Side-chain swaps in a minibinder against a Phd/YefM antitoxin

The target, a type II toxin-antitoxin system Phd/YefM family antitoxin from Actinomycetes, or possibly one domain of it: MSTATFTDLLRKPKEVLAHIDEGQVRITRRDGDDLVILRGHDLDVLEKGVALSSRLIRAIGRNKGDVAAALTDLFAWTGEFTPEELRAYAAEIEQLVYAASELGTFERLLRAQQEWKETAVAYAMGMKPVEPLELPAVPVRVNRP

The starting minibinder, 93 residues long: SEQRRANLEELLELTKNLKASVGAEVSGPNGDELDDLLTEAIKIVEEDKLDKERLYLFGIILARIIRALAPNPSEKIRRDLRRVEEIAARFIQ

The two are predicted to dock like this:
């Protein structure tokens, strides 16, 4: 995070705003609260991450700590998942909440959430992964129990 | 265990203190949202239905949300948030 004065911003806007790639820029003012300049994307990530996390904590509480049940309450599209996929989804979301606290950003959490949603939408449209046609003419070892 | 109960009691006290401090210091829509969240958070802790991993998750998420919605908190709120994170970590030690 970089800090500059409001005068610096007015006199050298390109130099001050160049620091946005390193994160937010704090602008101090003589006669007011500090201002913060950040990329619109970073603000969107923060707002969406807070909204998701707030809904999640409430749903976990309602479901007695069961993260998978909380996610099914929140997102009807999880109905497209097998039980195994639902467990993987819940485990990943939980892990990325921990990562969001450590990294100071919700970006990975929101990306994973969107990818799981897109997977569910694809399933609803009939685009589930399809095994190639099994060809009985080829001797095949048993793949899995 | 007695340690788990002591940790839960401390977490409950901190959550109630945060609700009071946020109510006094954070106004507007963010304050209203935090008040609703902290009211529900108190109930979640009181019900004592979360295992140690979920108590850790709960404390971390709660502190993160408060920092996001109260970006210029008082020293008391900052101290209490750090303490919530410390107590949350104790559940998984």
């Amino acid at each position: 995070m970089s800090t500059a004065t409001f005068t610096d911003l007015l006199r050298k806007p390109k130099e001050v705003l160049a620091h946005i790639d390193e994160g937010q820029v704090r602008i101090t003012r003589r006669d007011g609260d500090d201002l913060v300049i950040l990329r619109g994307h970073d603000l969107d990530v923060l707002e969406k991450g807070v909204a998701l996390s707030s809904r999640l904590i409430r749903a976990i509480g309602r479901n007695k700590g069961d993260v998978a049940a909380a996610l099914t309450d929140l997102f009807a599209w999880t109905g497209e998942f097998t039980p195994e996929e639902l467990r993987a989804y819940a485990a990943e979301i939980e892990q990325l909440v921990y990562a969001a606290s450590e990294l100071g950003t919700f970006e990975r959490l929101l990306r994973a959430q969107q990818e799981w949603k897109e997977t569910a939408v694809a399933y609803a449209m009939g685009m589930k992964p399809v095994e190639p046609l099994e060809l009985p003419a080829v001797p095949v070892r048993v793949n899995r129990p | 265990s007695e340690q788990r109960r002591a940790n839960l009691e401390e977490l409950l006290e901190l959550t109630k203190n945060l609700k009071a401090s946020v109510g006094a210091e954070v106004s507007g829509p963010n304050g209203d949202e935090l008040d609703d969240l902290l009211t529900e958070a108190i109930k979640i802790v009181e019900e004592d239905k979360l295992d140690k991993e979920r108590l850790y998750l709960f404390g971390i998420i709660l502190a993160r949300i408060i920092r996001a919605l109260a970006p210029n908190p008082s020293e008391k709120i900052r101290r209490d948030l750090r303490r919530v994170e410390e107590i949350a970590a104790r559940f998984i030690q």

The site is mostly helical. One stretch of the target presents Val50, Ser53, Ser54, Ile57 and Arg58, followed by a loop containing Lys64 and Gly65; another presents Glu94, Val97, Tyr98 and Phe106. The binder lays its third helix against both stretches, while Glu40 in its second helix forms a salt bridge with target Arg58. All structures and binding effects here are computed rather than measured, so they may be mistaken.

Each design makes one swap in the parent, meaning the best binder so far.

Design 1. Q: Binder Arg64, in the third helix, lies against target Gly104 and Phe106 and hydrogen bonds to the Gly104 backbone. What happens on swapping Arg64 to Ile?
A: The modelled interface improves, and Ile64 is carried forward. It gives up the hydrogen bond but packs against target Ala100, Ser101 and Phe106, suggesting that this patch suits a compact nonpolar side chain. Elsewhere, binder Leu57 reaches target Ile60, binder Ile61 reaches target Leu56, and target Glu94 trades a salt bridge with binder Arg54 for a hydrogen bond with binder Tyr56.

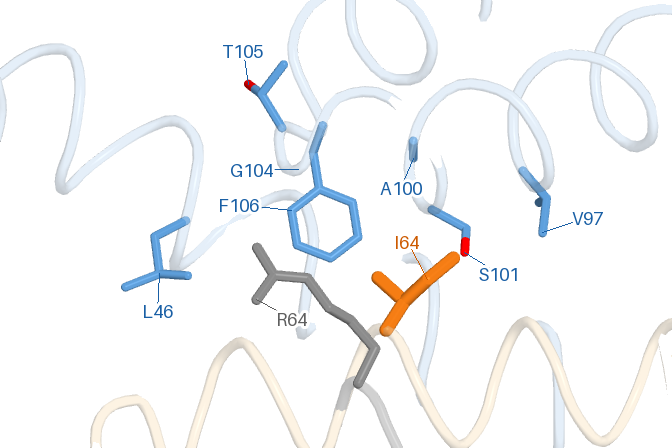
Arg64 to Ile, with the old side chain in gray, the new one in orange and target residues, including Ala100, Ser101 and Phe106, in blue. These views use one predicted model apiece and draw its polar contacts as dashes; the description keeps to bonds found in a majority of the models.

Design 2. Q: Binder Ala70 sits in the loop after the third helix and makes no consistent contact with the target. What does Ala70 to Val do?
A: It improves the modelled interface, and this design becomes the parent. Val70 has no lasting target contact either. Binder Ala68 now meets target Leu46 and binder Arg54 regains its salt bridge, while binder Tyr56 leaves target Glu94 and Tyr98, and binder Leu57 leaves target Ile60. The effect may be indirect, as these shifts offer no clear explanation.

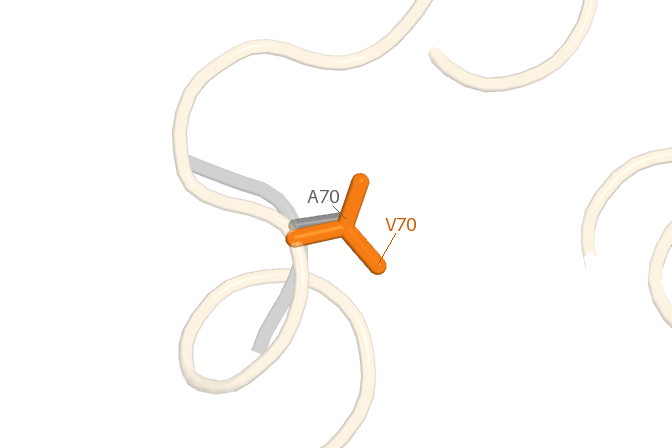
Ala70 to Val, with no target residue near enough to draw.

Design 3. Q: Binder Leu57, in the third helix, rests on target Glu94, Val97 and Tyr98. How does Leu57 to Val fare?
A: The modelled interface deteriorates sharply, so Leu57 stays. Of those three target residues, valine touches only Glu94. It is still nonpolar but one carbon smaller, and apparently lacks the reach to cover the hydrophobic pair.

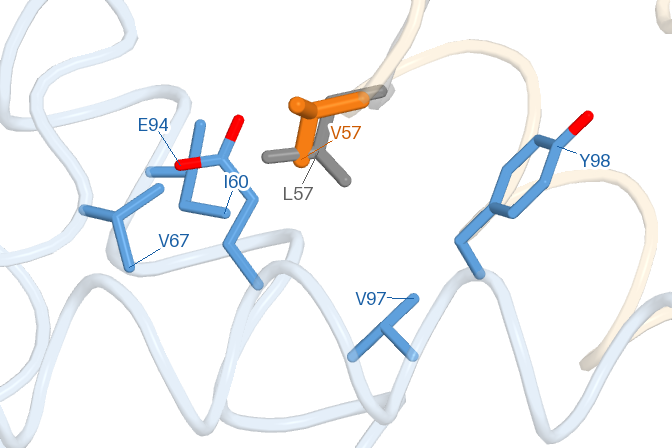
Leu57 to Val, beside target Glu94, Val97 and Tyr98.

Design 4. Q: Near the end of the third helix, binder Ala68 touches target Leu46. What follows from Ala68 to Ile?
A: A large deterioration of the modelled interface follows, and the parent is kept. The binder cannot be placed reliably on the target, so there are no new contacts to interpret. One possibility is that a branched side chain is too bulky for the space around alanine's methyl group.

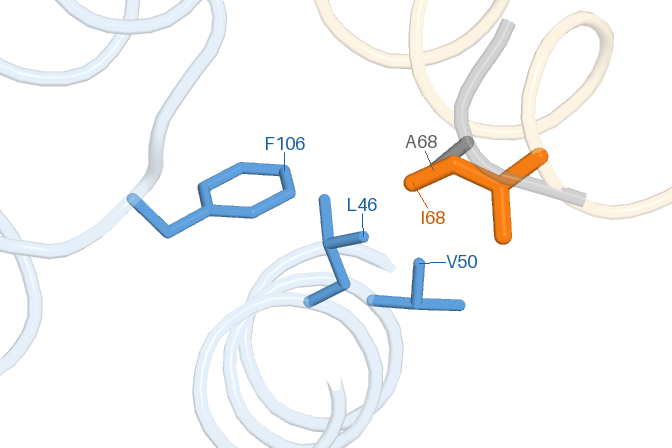
Ala68 to Ile, with target Leu46, Val50 and Phe106.

Design 5. Q: Binder Leu69 ends the third helix and leans on target Val50. What is the effect of Leu69 to His?
A: The modelled interface deteriorates badly, and Leu69 is retained. Histidine only grazes target Val50. Although some contacts appear elsewhere, binder Ile60, Ile61 and Leu62 lose theirs with target Tyr98, Leu56 and Ile57, respectively. A flat, polar ring is probably a poorer partner for valine than leucine's hydrocarbon branches.

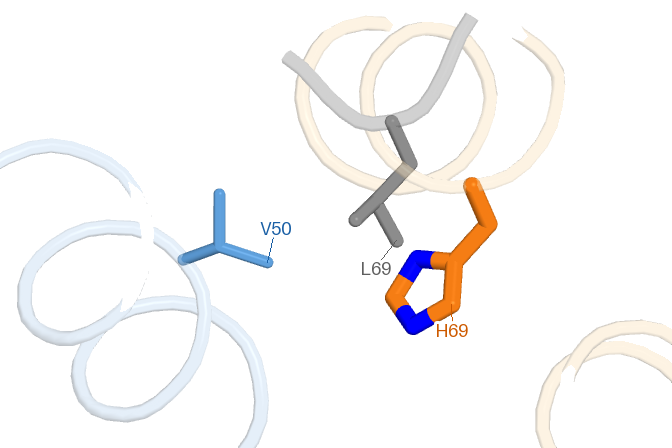
Leu69 to His, next to target Val50.

Design 6. Q: Early in the third helix, binder Arg54 touches target Gly65 and Val67, hydrogen bonds to the Gly65 backbone and forms a salt bridge with target Glu94. What comes of Arg54 to Val?
A: The modelled interface improves, and Val54 joins the parent. Only the packing against target Gly65 remains, so the contacts alone do not account for the gain. Perhaps arginine's polar interactions fail to repay the cost of immobilizing a long side chain and stripping water from its charge.

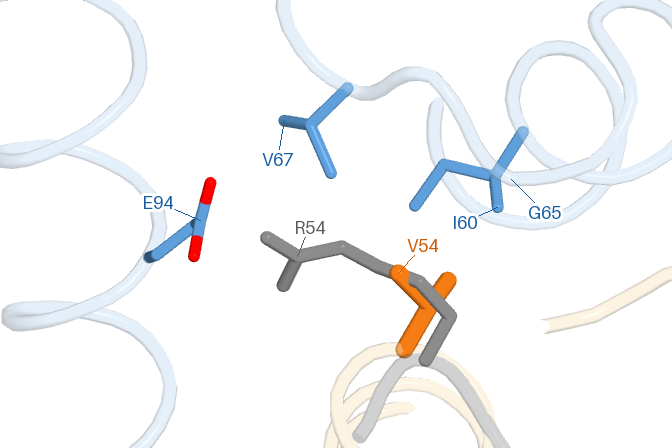
Arg54 to Val, with target Gly65, Val67 and Glu94.

Design 7. Q: Binder Ile64 sits against target Ala100, Ser101 and Phe106. How does Ile64 to Tyr compare with the parent?
A: With tyrosine the modelled interface deteriorates greatly, so the swap is dropped. Tyr64 touches target Ser101, Gly104 and Phe106 and hydrogen bonds to the target backbone at Gly104 and Thr105, but misses Ala100. Binder Ile61 also loses target Leu56, and binder Ala68 loses target Phe106. The new hydrogen bonds seem not to compensate for the disturbed packing.

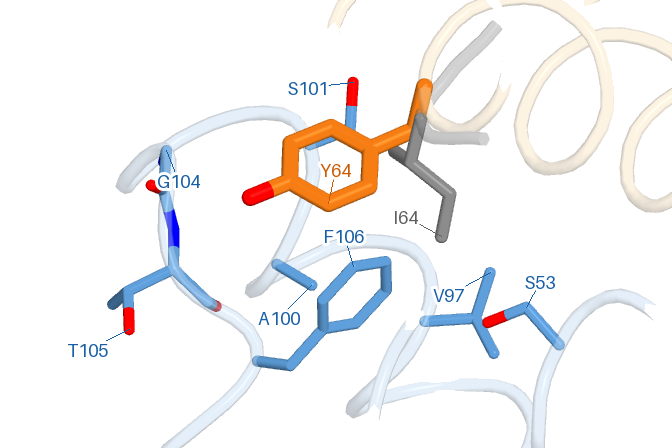
Ile64 to Tyr, among target Ala100, Ser101, Gly104, Thr105 and Phe106.

Design 8. Q: Midway along the third helix, binder Ile60 contacts target Val97 and Tyr98. What does Ile60 to Lys bring?
A: It brings a steep deterioration in the modelled interface, and Ile60 stays. Lysine keeps target Tyr98 and reaches Ser101 but loses Val97. Binder Tyr56 gains target Tyr98, while binder Ala68 loses target Phe106. A flexible, charged chain probably covers this hydrophobic spot less well than a branched one.

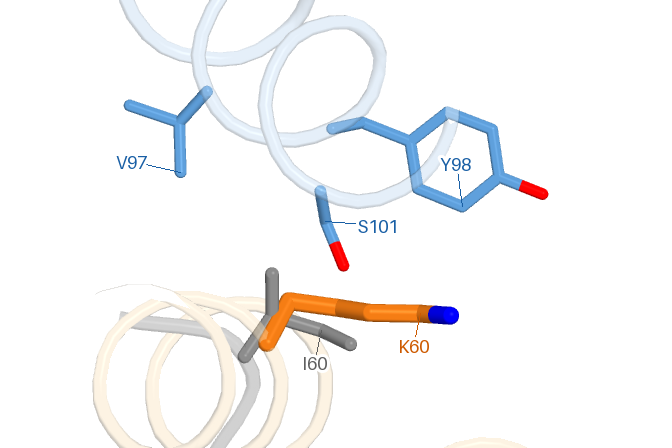
Ile60 to Lys, near target Val97, Tyr98 and Ser101.

Design 9. Q: Binder Ile64 touches target Ala100, Ser101 and Phe106. With Val54 and Val70 now in the parent, what happens when Ile64 to Arg restores the starting residue?
A: The modelled interface deteriorates severely, and the parent stands. Arginine hydrogen bonds to the target backbone at Ala100 and Gly104 and lies against Gly104 and Phe106, while binder Ala68 loses target Phe106. Like tyrosine, it forfeits packing on target Ala100, supporting the idea that a compact fit matters more here than hydrogen bonds.

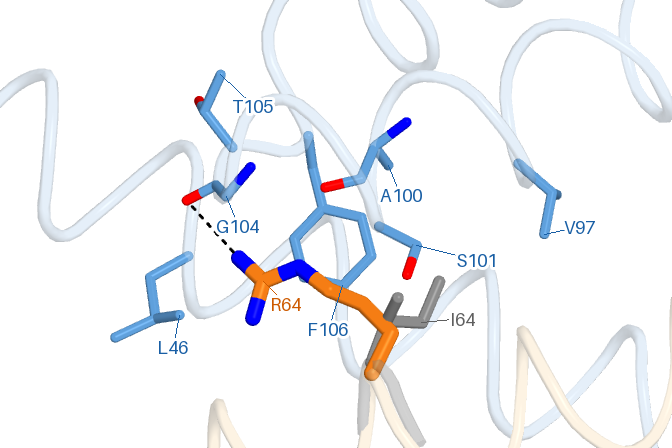
Ile64 to Arg, with target Ala100, Ser101, Gly104 and Phe106.

Design 10. Q: Binder Ile87, in the fourth helix, has no persistent contact with the target. What results from Ile87 to Val?
A: The modelled interface deteriorates, so Ile87 is kept. Valine likewise has no regular target partner, yet binder Ile60, Ile64 and Ala68 lose target Val97, Ala100 and Phe106, respectively, as binder Tyr56 gains target Tyr98. Ile87 may help position the third helix from within the binder.

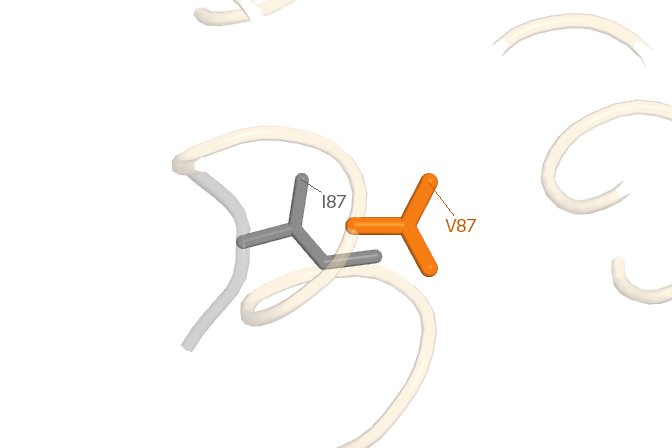
Ile87 to Val, with no target residue close enough to appear.

Design 11. Q: Binder Ile60 lies across target Val97 and Tyr98. How does Ile60 to Met turn out?
A: The swap makes the modelled interface deteriorate sharply and is discarded. Methionine touches only target Tyr98. Because it is uncharged yet loses target Val97 just as lysine does, the position appears to depend on isoleucine's branched shape and not simply on its nonpolar character.

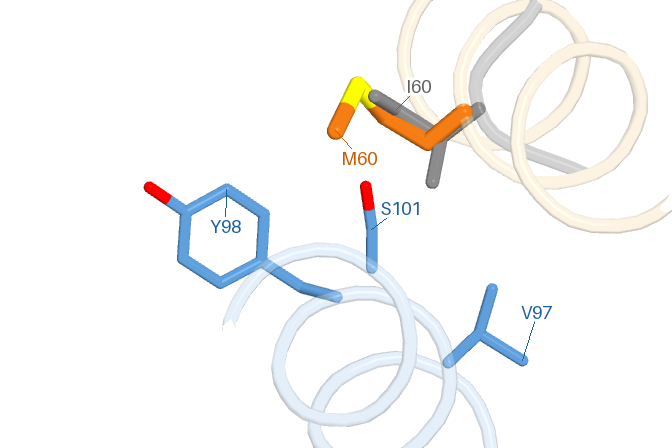
Ile60 to Met, beside target Val97, Tyr98 and Ser101.

Design 12. Q: At the centre of the third helix, binder Ile61 meets target Ser53, Leu56, Ile57 and Val97. What does Ile61 to Tyr do?
A: The modelled interface deteriorates greatly, and Ile61 remains. The binder adopts a different placement, with Tyr61 against target Leu9 and Pro13. The original space between the target's helices probably cannot accommodate a large aromatic ring.

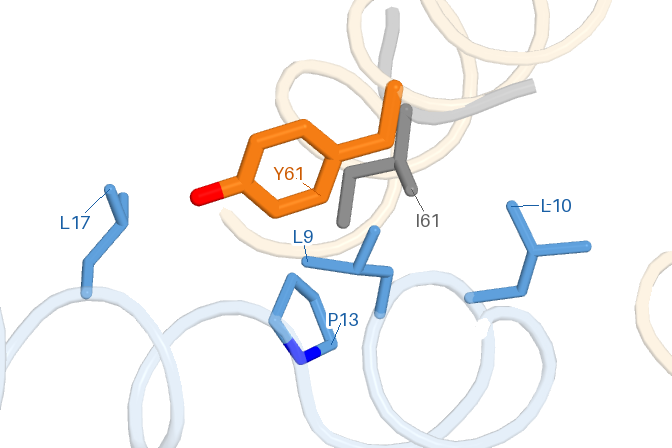
Ile61 to Tyr, with the old binder overlaid on the new placement near target Leu9, Leu10, Pro13 and Leu17.

Design 13. Q: In the current parent, which carries Val54, binder Ala68 touches target Phe106 as well as Leu46. How does Ala68 to Ile fare in this setting?
A: Again the modelled interface deteriorates severely, and alanine is retained. No dependable arrangement of the complex emerges. The same result in two parents strengthens the inference that room is limited here.

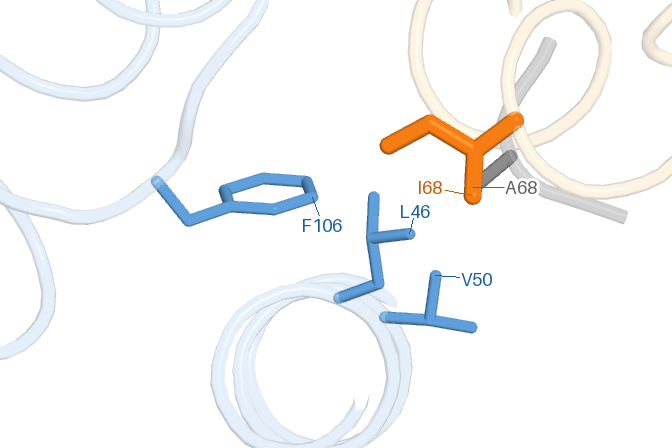
Ala68 to Ile, shown with target Leu46, Val50 and Phe106.

Design 14. Q: Binder Leu50, in the loop before the third helix, rests against target Lys64. What follows from Leu50 to Phe?
A: The modelled interface deteriorates, leaving the parent as it is. Phenylalanine keeps target Lys64 and adds Gly65, so lost contacts do not explain the outcome. The rigid ring may simply fit less comfortably between the two loops.

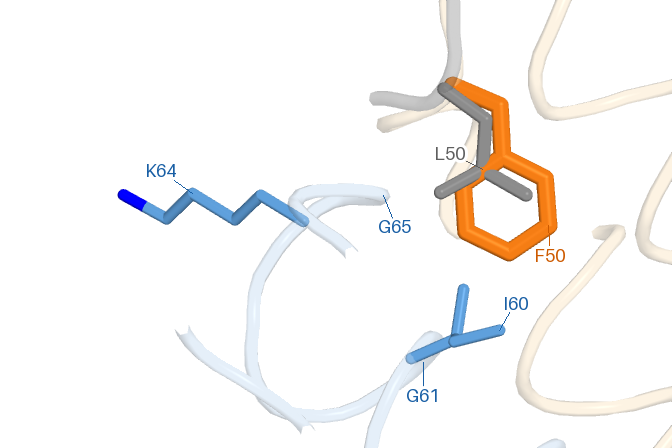
Leu50 to Phe, near target Lys64 and Gly65.

Design 15. Q: Binder Leu62, in the third helix, contacts target Ile57. What is the effect of Leu62 to Glu?
A: There is a large deterioration in the modelled interface, and Leu62 stays. Glutamate hardly reaches target Ile57, while binder Ile61 loses target Leu56 and binder Ala68 loses target Phe106. A carboxylate is costly to remove from water, which likely makes it a poor match for this nonpolar neighbour.

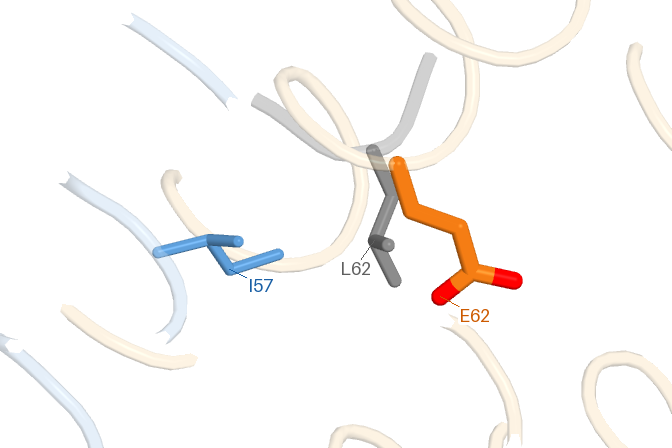
Leu62 to Glu, next to target Ile57.

Design 16. Q: Binder Ile61 sits among target Ser53, Leu56, Ile57 and Val97. What happens with Ile61 to Phe, an aromatic residue without tyrosine's hydroxyl?
A: The modelled interface deteriorates badly, and the swap is not kept. The binder's position on the target becomes too uncertain to assign contacts. Since both aromatic residues fare poorly, ring bulk is a likelier cause than the hydroxyl.

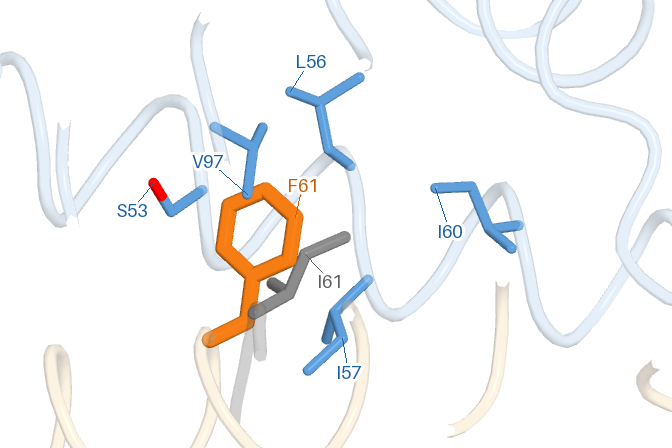
Ile61 to Phe, among target Ser53, Leu56, Ile57 and Val97.

The best overall is design 6, which combines Arg64 to Ile, Ala70 to Val and Arg54 to Val. Its modelled interface is greatly improved over the start and is predicted with confidence.

Its sequence: SEQRRANLEELLELTKNLKASVGAEVSGPNGDELDDLLTEAIKIVEEDKLDKEVLYLFGIILAIIIRALVPNPSEKIRRDLRRVEEIAARFIQ

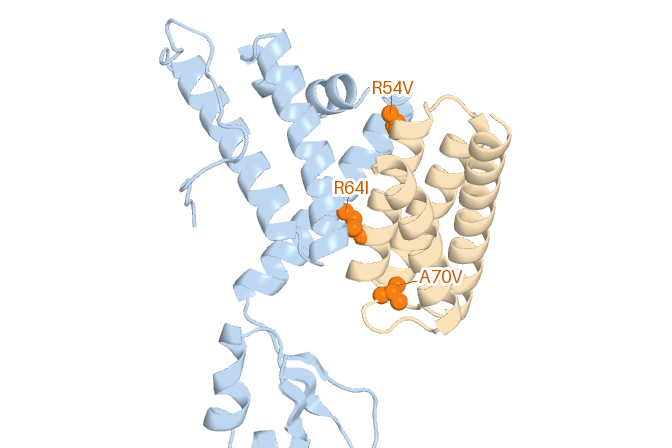
The whole final complex, with the target in pale blue, the binder in pale orange and the changed side chains, Val54, Ile64 and Val70, as orange spheres.

Against this target, the predictions favor a helix with a closely fitted aliphatic face. Binder Leu57 and Ile60 cover target Val97 and Tyr98, binder Ile61 fits among target Ser53, Leu56, Ile57 and Val97, and binder Ile64 meets target Ala100, Ser101 and Phe106. The preference appears to be for leucine's reach at 57 and isoleucine's compact branching at 60, 61 and 64. Binder Leu62 and Leu69 supply nonpolar partners for target Ile57 and Val50, while the small binder Ala68 sits against target Leu46 and Phe106.

Around that core, the predictions prefer binder Val54 and Leu50 beside the target's loop, and Val70 and Ile87 away from direct contact. Binder Glu40 keeps its salt bridge to target Arg58, and binder Ile44, Phe58, Ile65 and Ile92 add packing, though no swap tests these positions.

The binder changes that the predictions disfavor are aromatic rings at 50, 61 and 64, extra bulk at 68, shorter side chains at 57 and 87, long flexible ones at 60 and 64, and polar or charged ones at 62 and 69. On this surface, they favor a nonpolar side chain of fitting size and shape over one that adds hydrogen bonds at the expense of packing.